Tuning a minibinder against the YcdX phosphatase

The starting design is a helical minibinder of 66 residues that rests its second and third helices against YcdX, a putative phosphatase from Eubacteriales. Every structure and every effect on binding described here comes from computation, not from experiment.

Target sequence: MKMLVDLHTHTISSGHAYSTISENALAASRKGLQLLGMTDHGPSMLGAPSLYHFGNLAIMPEELYGVRILPGVEANIISHEGELDLPINYLTRMKLVLAGLHVQCYPGGTIEQNTQAYIKAMENPFTDMMVHPGRPEFELDLEKIAYMSAQLQVPVEINNSSLAAGKKETQENCHRFASYMAKYKGPIIIGSDAHFWDRVGVFDRSLQLVEDAGILEDQILNISPQRVLDYLQDRRRRRFTTI

Starting design: MSEKEKQKVKEVVELGKKLGLTDDEISKIEKKLKQNFEDAGGYEETVKEIYQFTLEHAEEIAKKKQ

Predicted complex (target, then binder):
Amino acid sequence: MKMLVDLHTHTISSGHAYSTISENALAASRKGLQLLGMTDHGPSMLGAPSLYHFGNLAIMPEELYGVRILPGVEANIISHEGELDLPINYLTRMKLVLAGLHVQCYPGGTIEQNTQAYIKAMENPFTDMMVHPGRPEFELDLEKIAYMSAQLQVPVEINNSSLAAGKKETQENCHRFASYMAKYKGPIIIGSDAHFWDRVGVFDRSLQLVEDAGILEDQILNISPQRVLDYLQDRRRRRFTTI
Amino acid sequence: MSEKEKQKVKEVVELGKKLGLTDDEISKIEKKLKQNFEDAGGYEETVKEIYQFTLEHAEEIAKKKQ
Repeated sequence: MKMLVDLHTHTISSGHAYSTISENALAASRKGLQLLGMTDHGPSMLGAPSLYHFGNLAIMPEELYGVRILPGVEANIISHEGELDLPINYLTRMKLVLAGLHVQCYPGGTIEQNTQAYIKAMENPFTDMMVHPGRPEFELDLEKIAYMSAQLQVPVEINNSSLAAGKKETQENCHRFASYMAKYKGPIIIGSDAHFWDRVGVFDRSLQLVEDAGILEDQILNISPQRVLDYLQDRRRRRFTTI
Repeated sequence: MSEKEKQKVKEVVELGKKLGLTDDEISKIEKKLKQNFEDAGGYEETVKEIYQFTLEHAEEIAKKKQ
């Protein structure tokens, strides 16, 4: 399987990433990617950009080096109720909204509270996709997350950096999650979570896991830029037209 | 809402009437459009996108009645 899309990348704006969007787009182009998400951390993370950054993303060109750019955010879940760390009027401006749990931003809780927070963020009509379940800082009911992803048709990430970082517990959790995604046939994205340009489009660990779990090609949005774009357009249309 | 946004709401209501949508359908579209414009916070690109999707949605409703 060849991935043509990387939706989960960071720039120097995230505070602990060290490449510009131009560097990431050039790396994406050299690897044959056609669509790139610019998804820096939301403002509640220390060192991440303020709302002013997110309010000015419209200046981004549609393409860099022949790669389409989706200006967006990796929004932080900040409560047990699944609230995101950007106001609605900023979320509507994003071309891509990823949402996930981070230690610096979310208070933590029981497995039930953490799972509720994650699922409520997934149910939020302003969330496009969910990221990196399986990191051990917050215990999650991974089967319930996979089930809800399939019911809601909200993609959930198989994160390459989580697998590459190498902690045994994280790898075990990601294997369990991938097995549940195969069982329930929910939609997935594969993200690099690149913090430096040379990691853009690096999916080797995620691809191996997806193959080992028996996840089908028709579950994976990254194979086709058009699958991603059609999903995002359909989600925005429903957001703006559903009572 | 800005005056431009208010005018767009009037245009959509009038289009709904021309297309033969029911008063209930038009009321639901109008309410959602106003909420969407409020959520957009005056951001022009998003306002344009909302308006276009709303026109398409009204036309889809009318087409299903044929």

From the binder's second helix, Lys32 and Asn36 hydrogen-bond to the backbone near the target's C-terminus and lie against its Phe240. From the third, Ile50 and Phe53 also meet Phe240, while Glu45, Glu49 and Glu56 form salt bridges with the target's Lys95, Arg236 and Arg237, respectively. Between the helices, the binder's Tyr43 leans on the target's Arg93. Each design below mutates the incumbent, the best binder so far.

1. Problem: How is the predicted favourability of binding affected by mutating alanine 40 to glutamine and tyrosine 43 to glutamate? Solution: It goes down. In the incumbent, Ala40 grazes the target's Asn89 and Thr92, and Tyr43 rests on its Arg93. The mutant cannot be placed reliably. Glutamine may need more room than is available, or glutamate may be a poor substitute for a flat ring; the pair cannot tell us which.

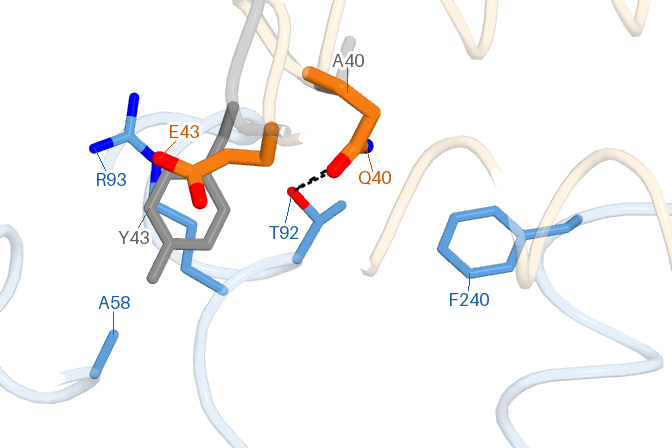
Alanine 40 to glutamine and tyrosine 43 to glutamate near the target's Thr92 and Arg93, with old side chains gray, new ones orange and target residues blue. In every panel, a dashed line is a polar contact in that particular model; the discussion ignores those that don't recur across predictions.

2. Problem: Could threonine 46 to phenylalanine give the binder a tighter predicted hold? Solution: No, a much looser one. Thr46 lightly brushes the target's Thr92, Arg93, Arg236 and Phe240, and with phenylalanine no convincing bound arrangement emerges. Light contact need not mean spare room: a rigid ring probably crowds these neighbours.

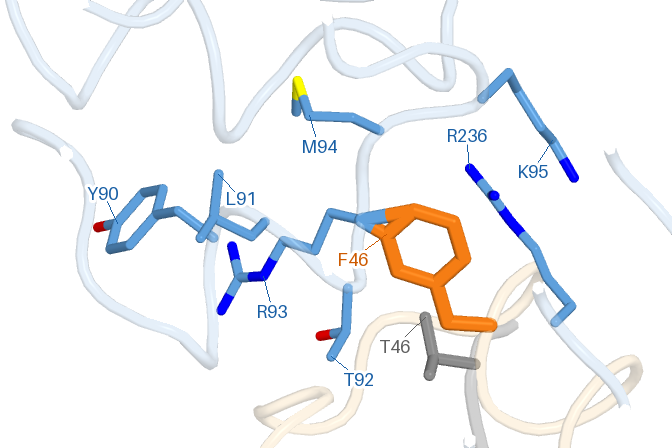
Threonine 46 to phenylalanine, with the target's Thr92, Arg93, Lys95 and Arg236.

3. Problem: Suppose asparagine 36 becomes tryptophan. What happens to binding? Solution: It is expected to weaken sharply. Asn36 both touches the target's Phe240 and hydrogen-bonds to its backbone, whereas the mutant's position is uncertain. A bulky indole is unlikely to reproduce the geometry of that small amide.

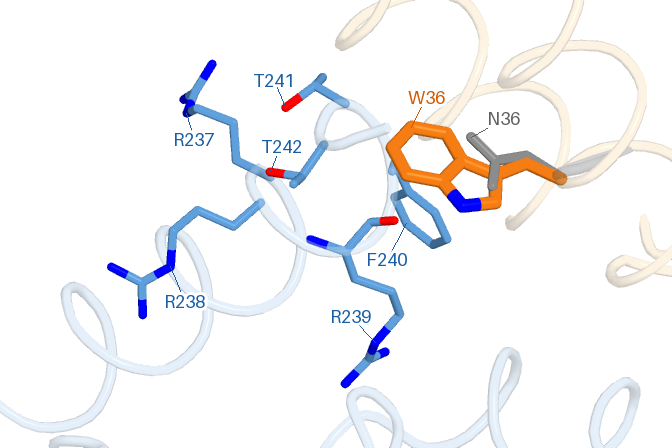
Asparagine 36 to tryptophan, overlaid on the earlier pose beside the target's Arg239, Phe240 and Thr241.

4. Problem: Does tyrosine 43 to phenylalanine, together with glutamate 45 to asparagine, hurt or help predicted binding? Solution: It hurts. Phe43 keeps the contact with the target's Arg93 and adds one with the target's Ala58. However, neutral Asn45 gives up the salt bridge to Lys95, and the binder's Glu49 loses touch with Arg236. The lost charge pairs may outweigh the added packing, though neither mutation is tested alone.

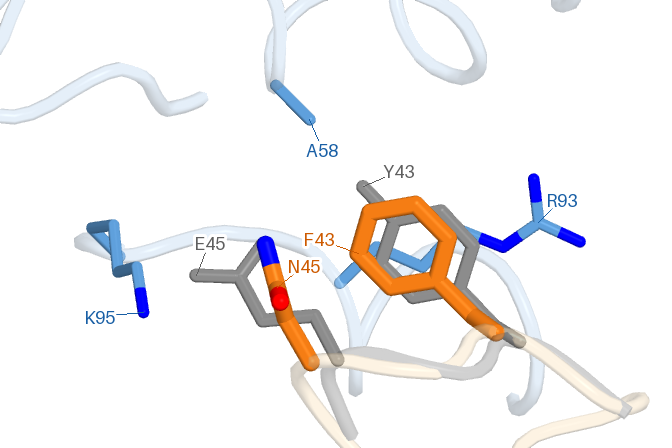
Tyrosine 43 to phenylalanine and glutamate 45 to asparagine, with the target's Ala58, Arg93 and Lys95.

5. Problem: True or false: mutating both asparagine 36 and alanine 40 to tyrosine changes predicted binding very little. Solution: False; it deteriorates badly. No dependable complex is found. Two large rings replace the amide that bonds to the target's Phe240 and the methyl beside its Asn89 and Thr92, and either could plausibly push the second helix away.

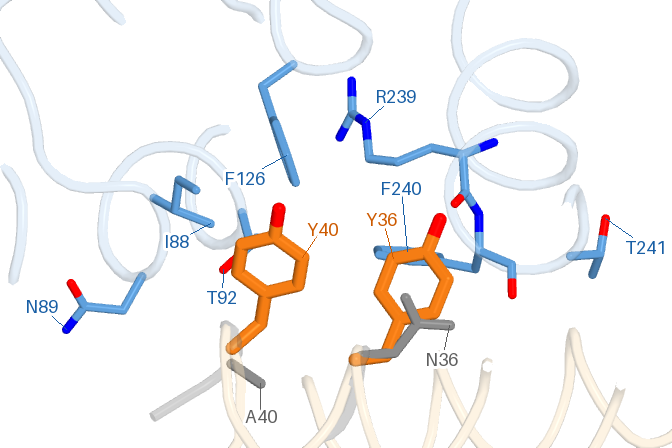
Tyrosines at 36 and 40, overlaid on the earlier pose near the target's Asn89, Thr92 and Phe240.

6. Problem: Is the binder improved by alanine 40 to arginine? Solution: It appears not; predicted binding is far worse. This mutation alone leaves the binder without a well-defined seat. The spot beside the target's Asn89 and Thr92 seems to suit a small side chain, and the nearby Arg93 may also repel a positive charge.

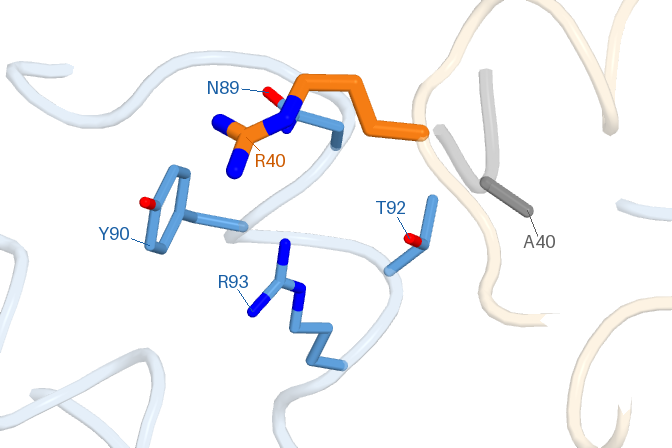
Alanine 40 to arginine, overlaid on the earlier pose by the target's Asn89, Thr92 and Arg93.

7. Problem: How does computed binding respond to lysine 32 to methionine plus threonine 46 to leucine? Solution: It drops steeply. Lys32 normally lies along the target's Phe240 and Thr242 and hydrogen-bonds to the backbone of Arg239 and Thr242. Methionine has similar reach but no amino group, while leucine adds bulk at 46. Either might explain why this design cannot be docked with confidence.

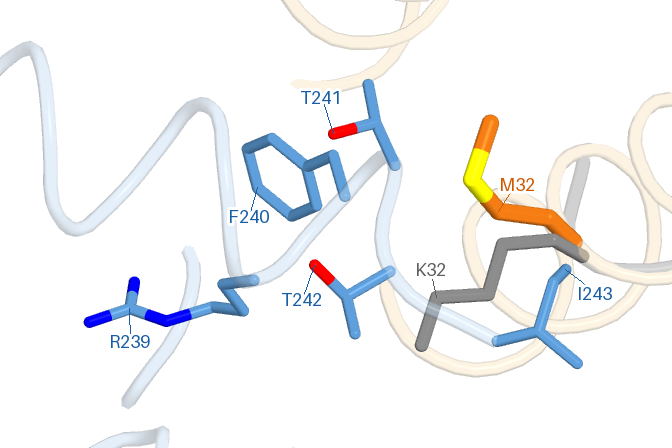
Lysine 32 to methionine, overlaid on the earlier pose along the target's Arg239 to Ile243.

8. Problem: Could lysine 32 to histidine and alanine 40 to valine tighten the modelled hold? Solution: No, it loosens greatly, and the pose is again unreliable. Histidine can donate hydrogen bonds but may be too short to reach the target backbone as lysine does. Valine adds branching next to the target's Asn89 and Thr92. Their effects cannot be separated.

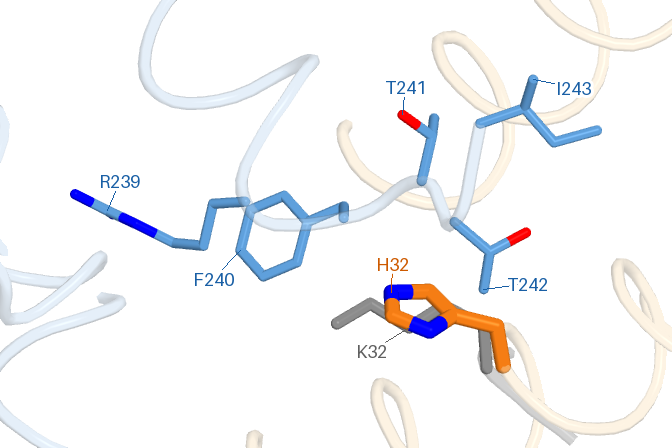
Lysine 32 to histidine, with the target's Arg239 to Ile243.

9. Problem: Suppose isoleucine 50 becomes alanine. What is predicted for binding? Solution: It likely improves. Ala50 still touches the target's Phe240, as isoleucine did, and the binder's Thr46 now settles against that ring too. Trimming the side chain may let the third helix fit more closely around it. This design becomes the incumbent.

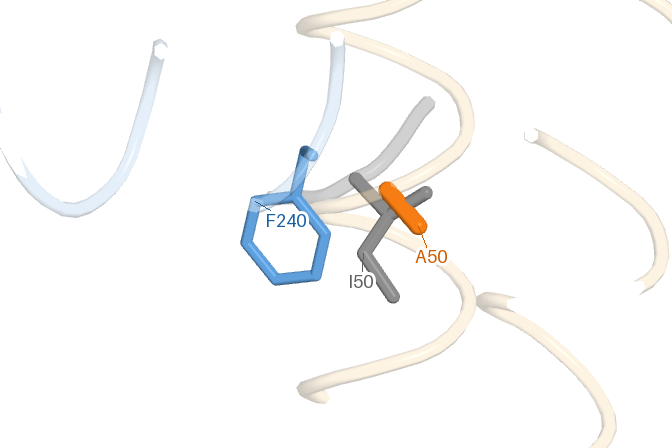
Isoleucine 50 to alanine beside the target's Phe240.

10. Problem: Does glutamate 49 to proline, with glutamate 60 to asparagine, hurt or help? Solution: It hurts predicted binding severely. In the incumbent, Glu49 touches the target's Phe240 and pairs with its Arg236, while Glu60 has no lasting contact. The mutant has no trustworthy placement. Proline is the likelier cause, since it removes the charge and tends to break helices, but it is not tested alone.

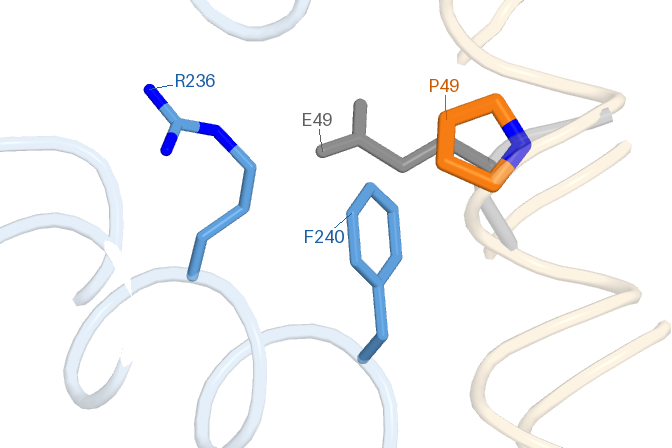
Glutamate 49 to proline, overlaid on the earlier pose near the target's Arg236 and Phe240.

11. Problem: True or false: tyrosine 43 to asparagine and glutamate 45 to phenylalanine barely alter computed binding. Solution: False; it deteriorates. Asn43 still meets the target's Arg93. Glu45 has no steady partner in this incumbent, and Phe45 finds none either. The contacts leave the decline unexplained, although losing a ring at 43 or an acid near a basic surface could matter.

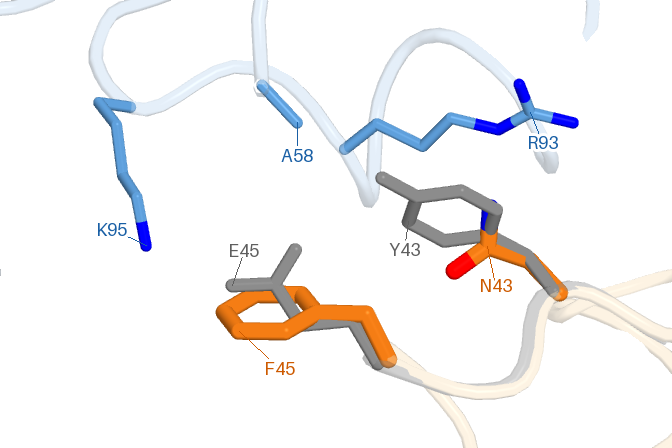
Tyrosine 43 to asparagine and glutamate 45 to phenylalanine, with the target's Ala58, Arg93 and Lys95.

12. Problem: Is the binder improved by mutating its alanine 58 to isoleucine? Solution: It appears not; predicted binding stays about the same. Neither side chain engages the target, so the extra hydrophobic surface presumably has nothing to bury against. The incumbent keeps Ala58.

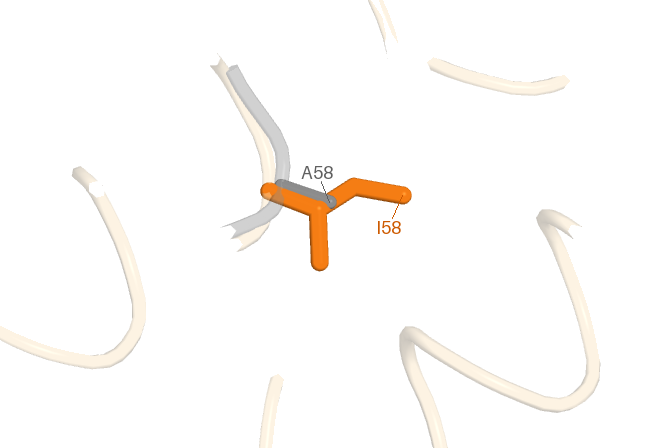
Alanine 58 to isoleucine on the binder, with no target residue near enough to draw.

13. Problem: How is the computed favourability of binding affected by glutamate 45 to tryptophan and glutamate 49 to glutamine? Solution: It goes down. Trp45 reaches the target's Lys95, and the binder's Thr46 gains contact with Thr92. Gln49 stays against Phe240 but loses Arg236, salt bridge included. New packing seems not to repay the removal of two acids facing a positively charged patch.

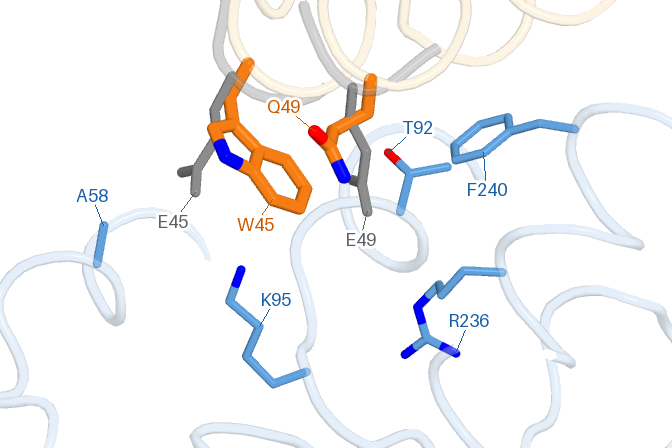
Glutamate 45 to tryptophan and glutamate 49 to glutamine, with the target's Lys95, Arg236 and Phe240.

14. Problem: Could glutamate 11 to aspartate and histidine 57 to leucine give a tighter predicted hold? Solution: Yes, a tighter hold. Position 11, in the first helix, stays clear of the interface. Leu57 keeps histidine's contact with the target's Thr241 and adds Ile243, a natural hydrophobic partner. The binder's Glu60 gains a salt bridge to Arg237, while Lys32 loses a contact with Thr241. Leucine is the more plausible contributor, though unproven, and both mutations enter the incumbent.

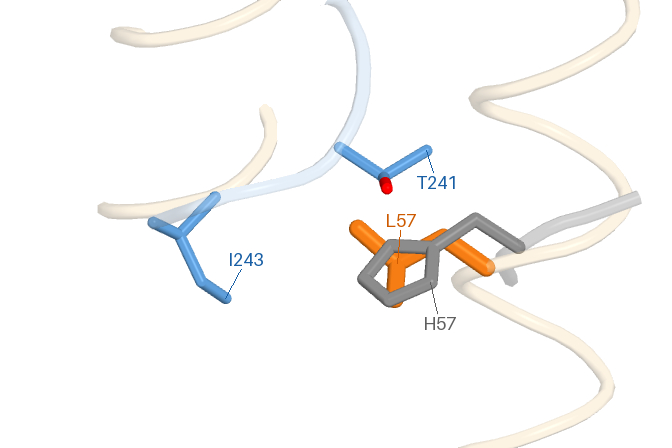
Histidine 57 to leucine, with the target's Thr241 and Ile243.

15. Problem: Suppose lysine 32 becomes isoleucine. What happens to modelled binding? Solution: It probably weakens drastically. Lys32 lies against the target's Phe240, Thr242 and Ile243 and hydrogen-bonds to the neighbouring backbone; without it, no credible complex appears. This single mutation suggests that the site needs both length and a hydrogen-bond donor, in keeping with the methionine and histidine designs.

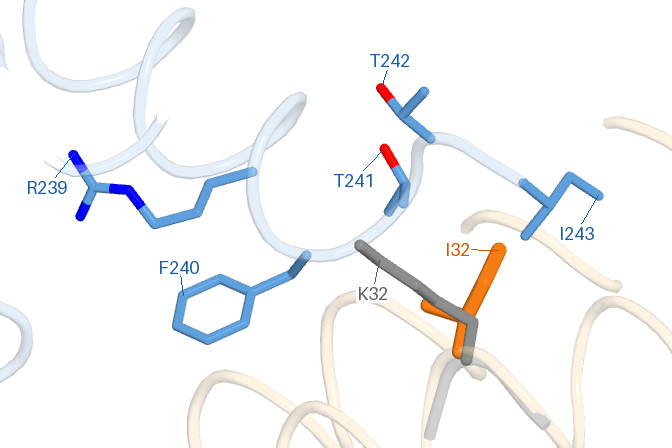
Lysine 32 to isoleucine, overlaid on the earlier pose along the target's Arg239 to Ile243.

16. Problem: Does phenylalanine 53 to leucine hurt or help predicted binding? Solution: It helps. Leu53 meets the target's Arg237 and Phe240 just as phenylalanine did, and the binder's Asp39 gains a backbone-to-backbone hydrogen bond with the target's Asn89. The smaller side chain may let the whole binder seat better. The mutation is kept.

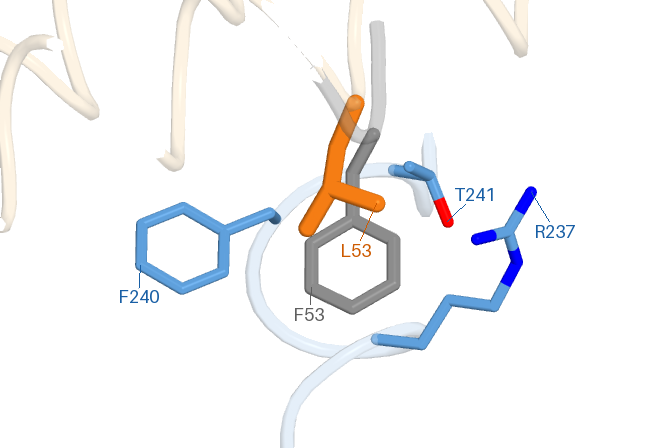
Phenylalanine 53 to leucine, with the target's Arg237, Phe240 and Thr241.

That design is the best overall, with a confidently modelled interface and predicted binding far better than at the start. It carries glutamate 11 to aspartate, isoleucine 50 to alanine, phenylalanine 53 to leucine and histidine 57 to leucine.

Final design: MSEKEKQKVKDVVELGKKLGLTDDEISKIEKKLKQNFEDAGGYEETVKEAYQLTLELAEEIAKKKQ

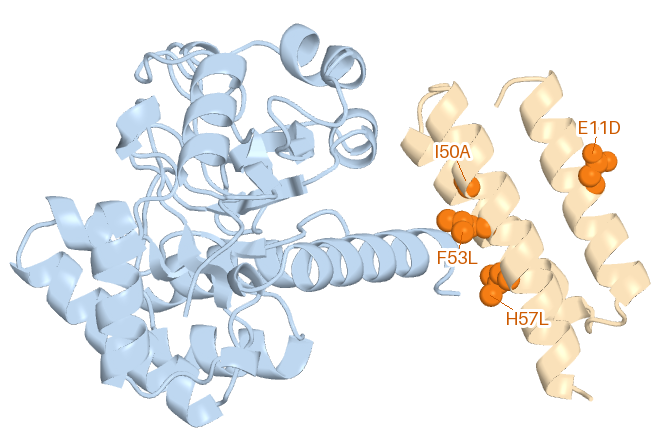
The final complex, with the target pale blue, the binder pale orange and side chains that differ from the start as orange spheres.

What does this target want? The predictions favor a close fit around its Phe240 and the tail that follows. On the binder, that means compact hydrophobic side chains, Ala50 and Leu53, against the ring, with Leu57 reaching the target's Thr241 and Ile243. It also means keeping the long Lys32 and the small, polar Asn36 for hydrogen bonds to the target backbone. Acids suit the target's arginines, with Glu49 facing Arg236, and Glu56 and Glu60 facing Arg237. Tyr43 and Glu45 seem worth keeping, though they are only ever changed alongside another mutation.

The predictions argue against enlarging the binder's Ala40 or Thr46, putting aromatic rings at 36, replacing Lys32, or trading Glu49 for a neutral residue, especially proline. On this surface, they reward trimming for fit more than adding bulk.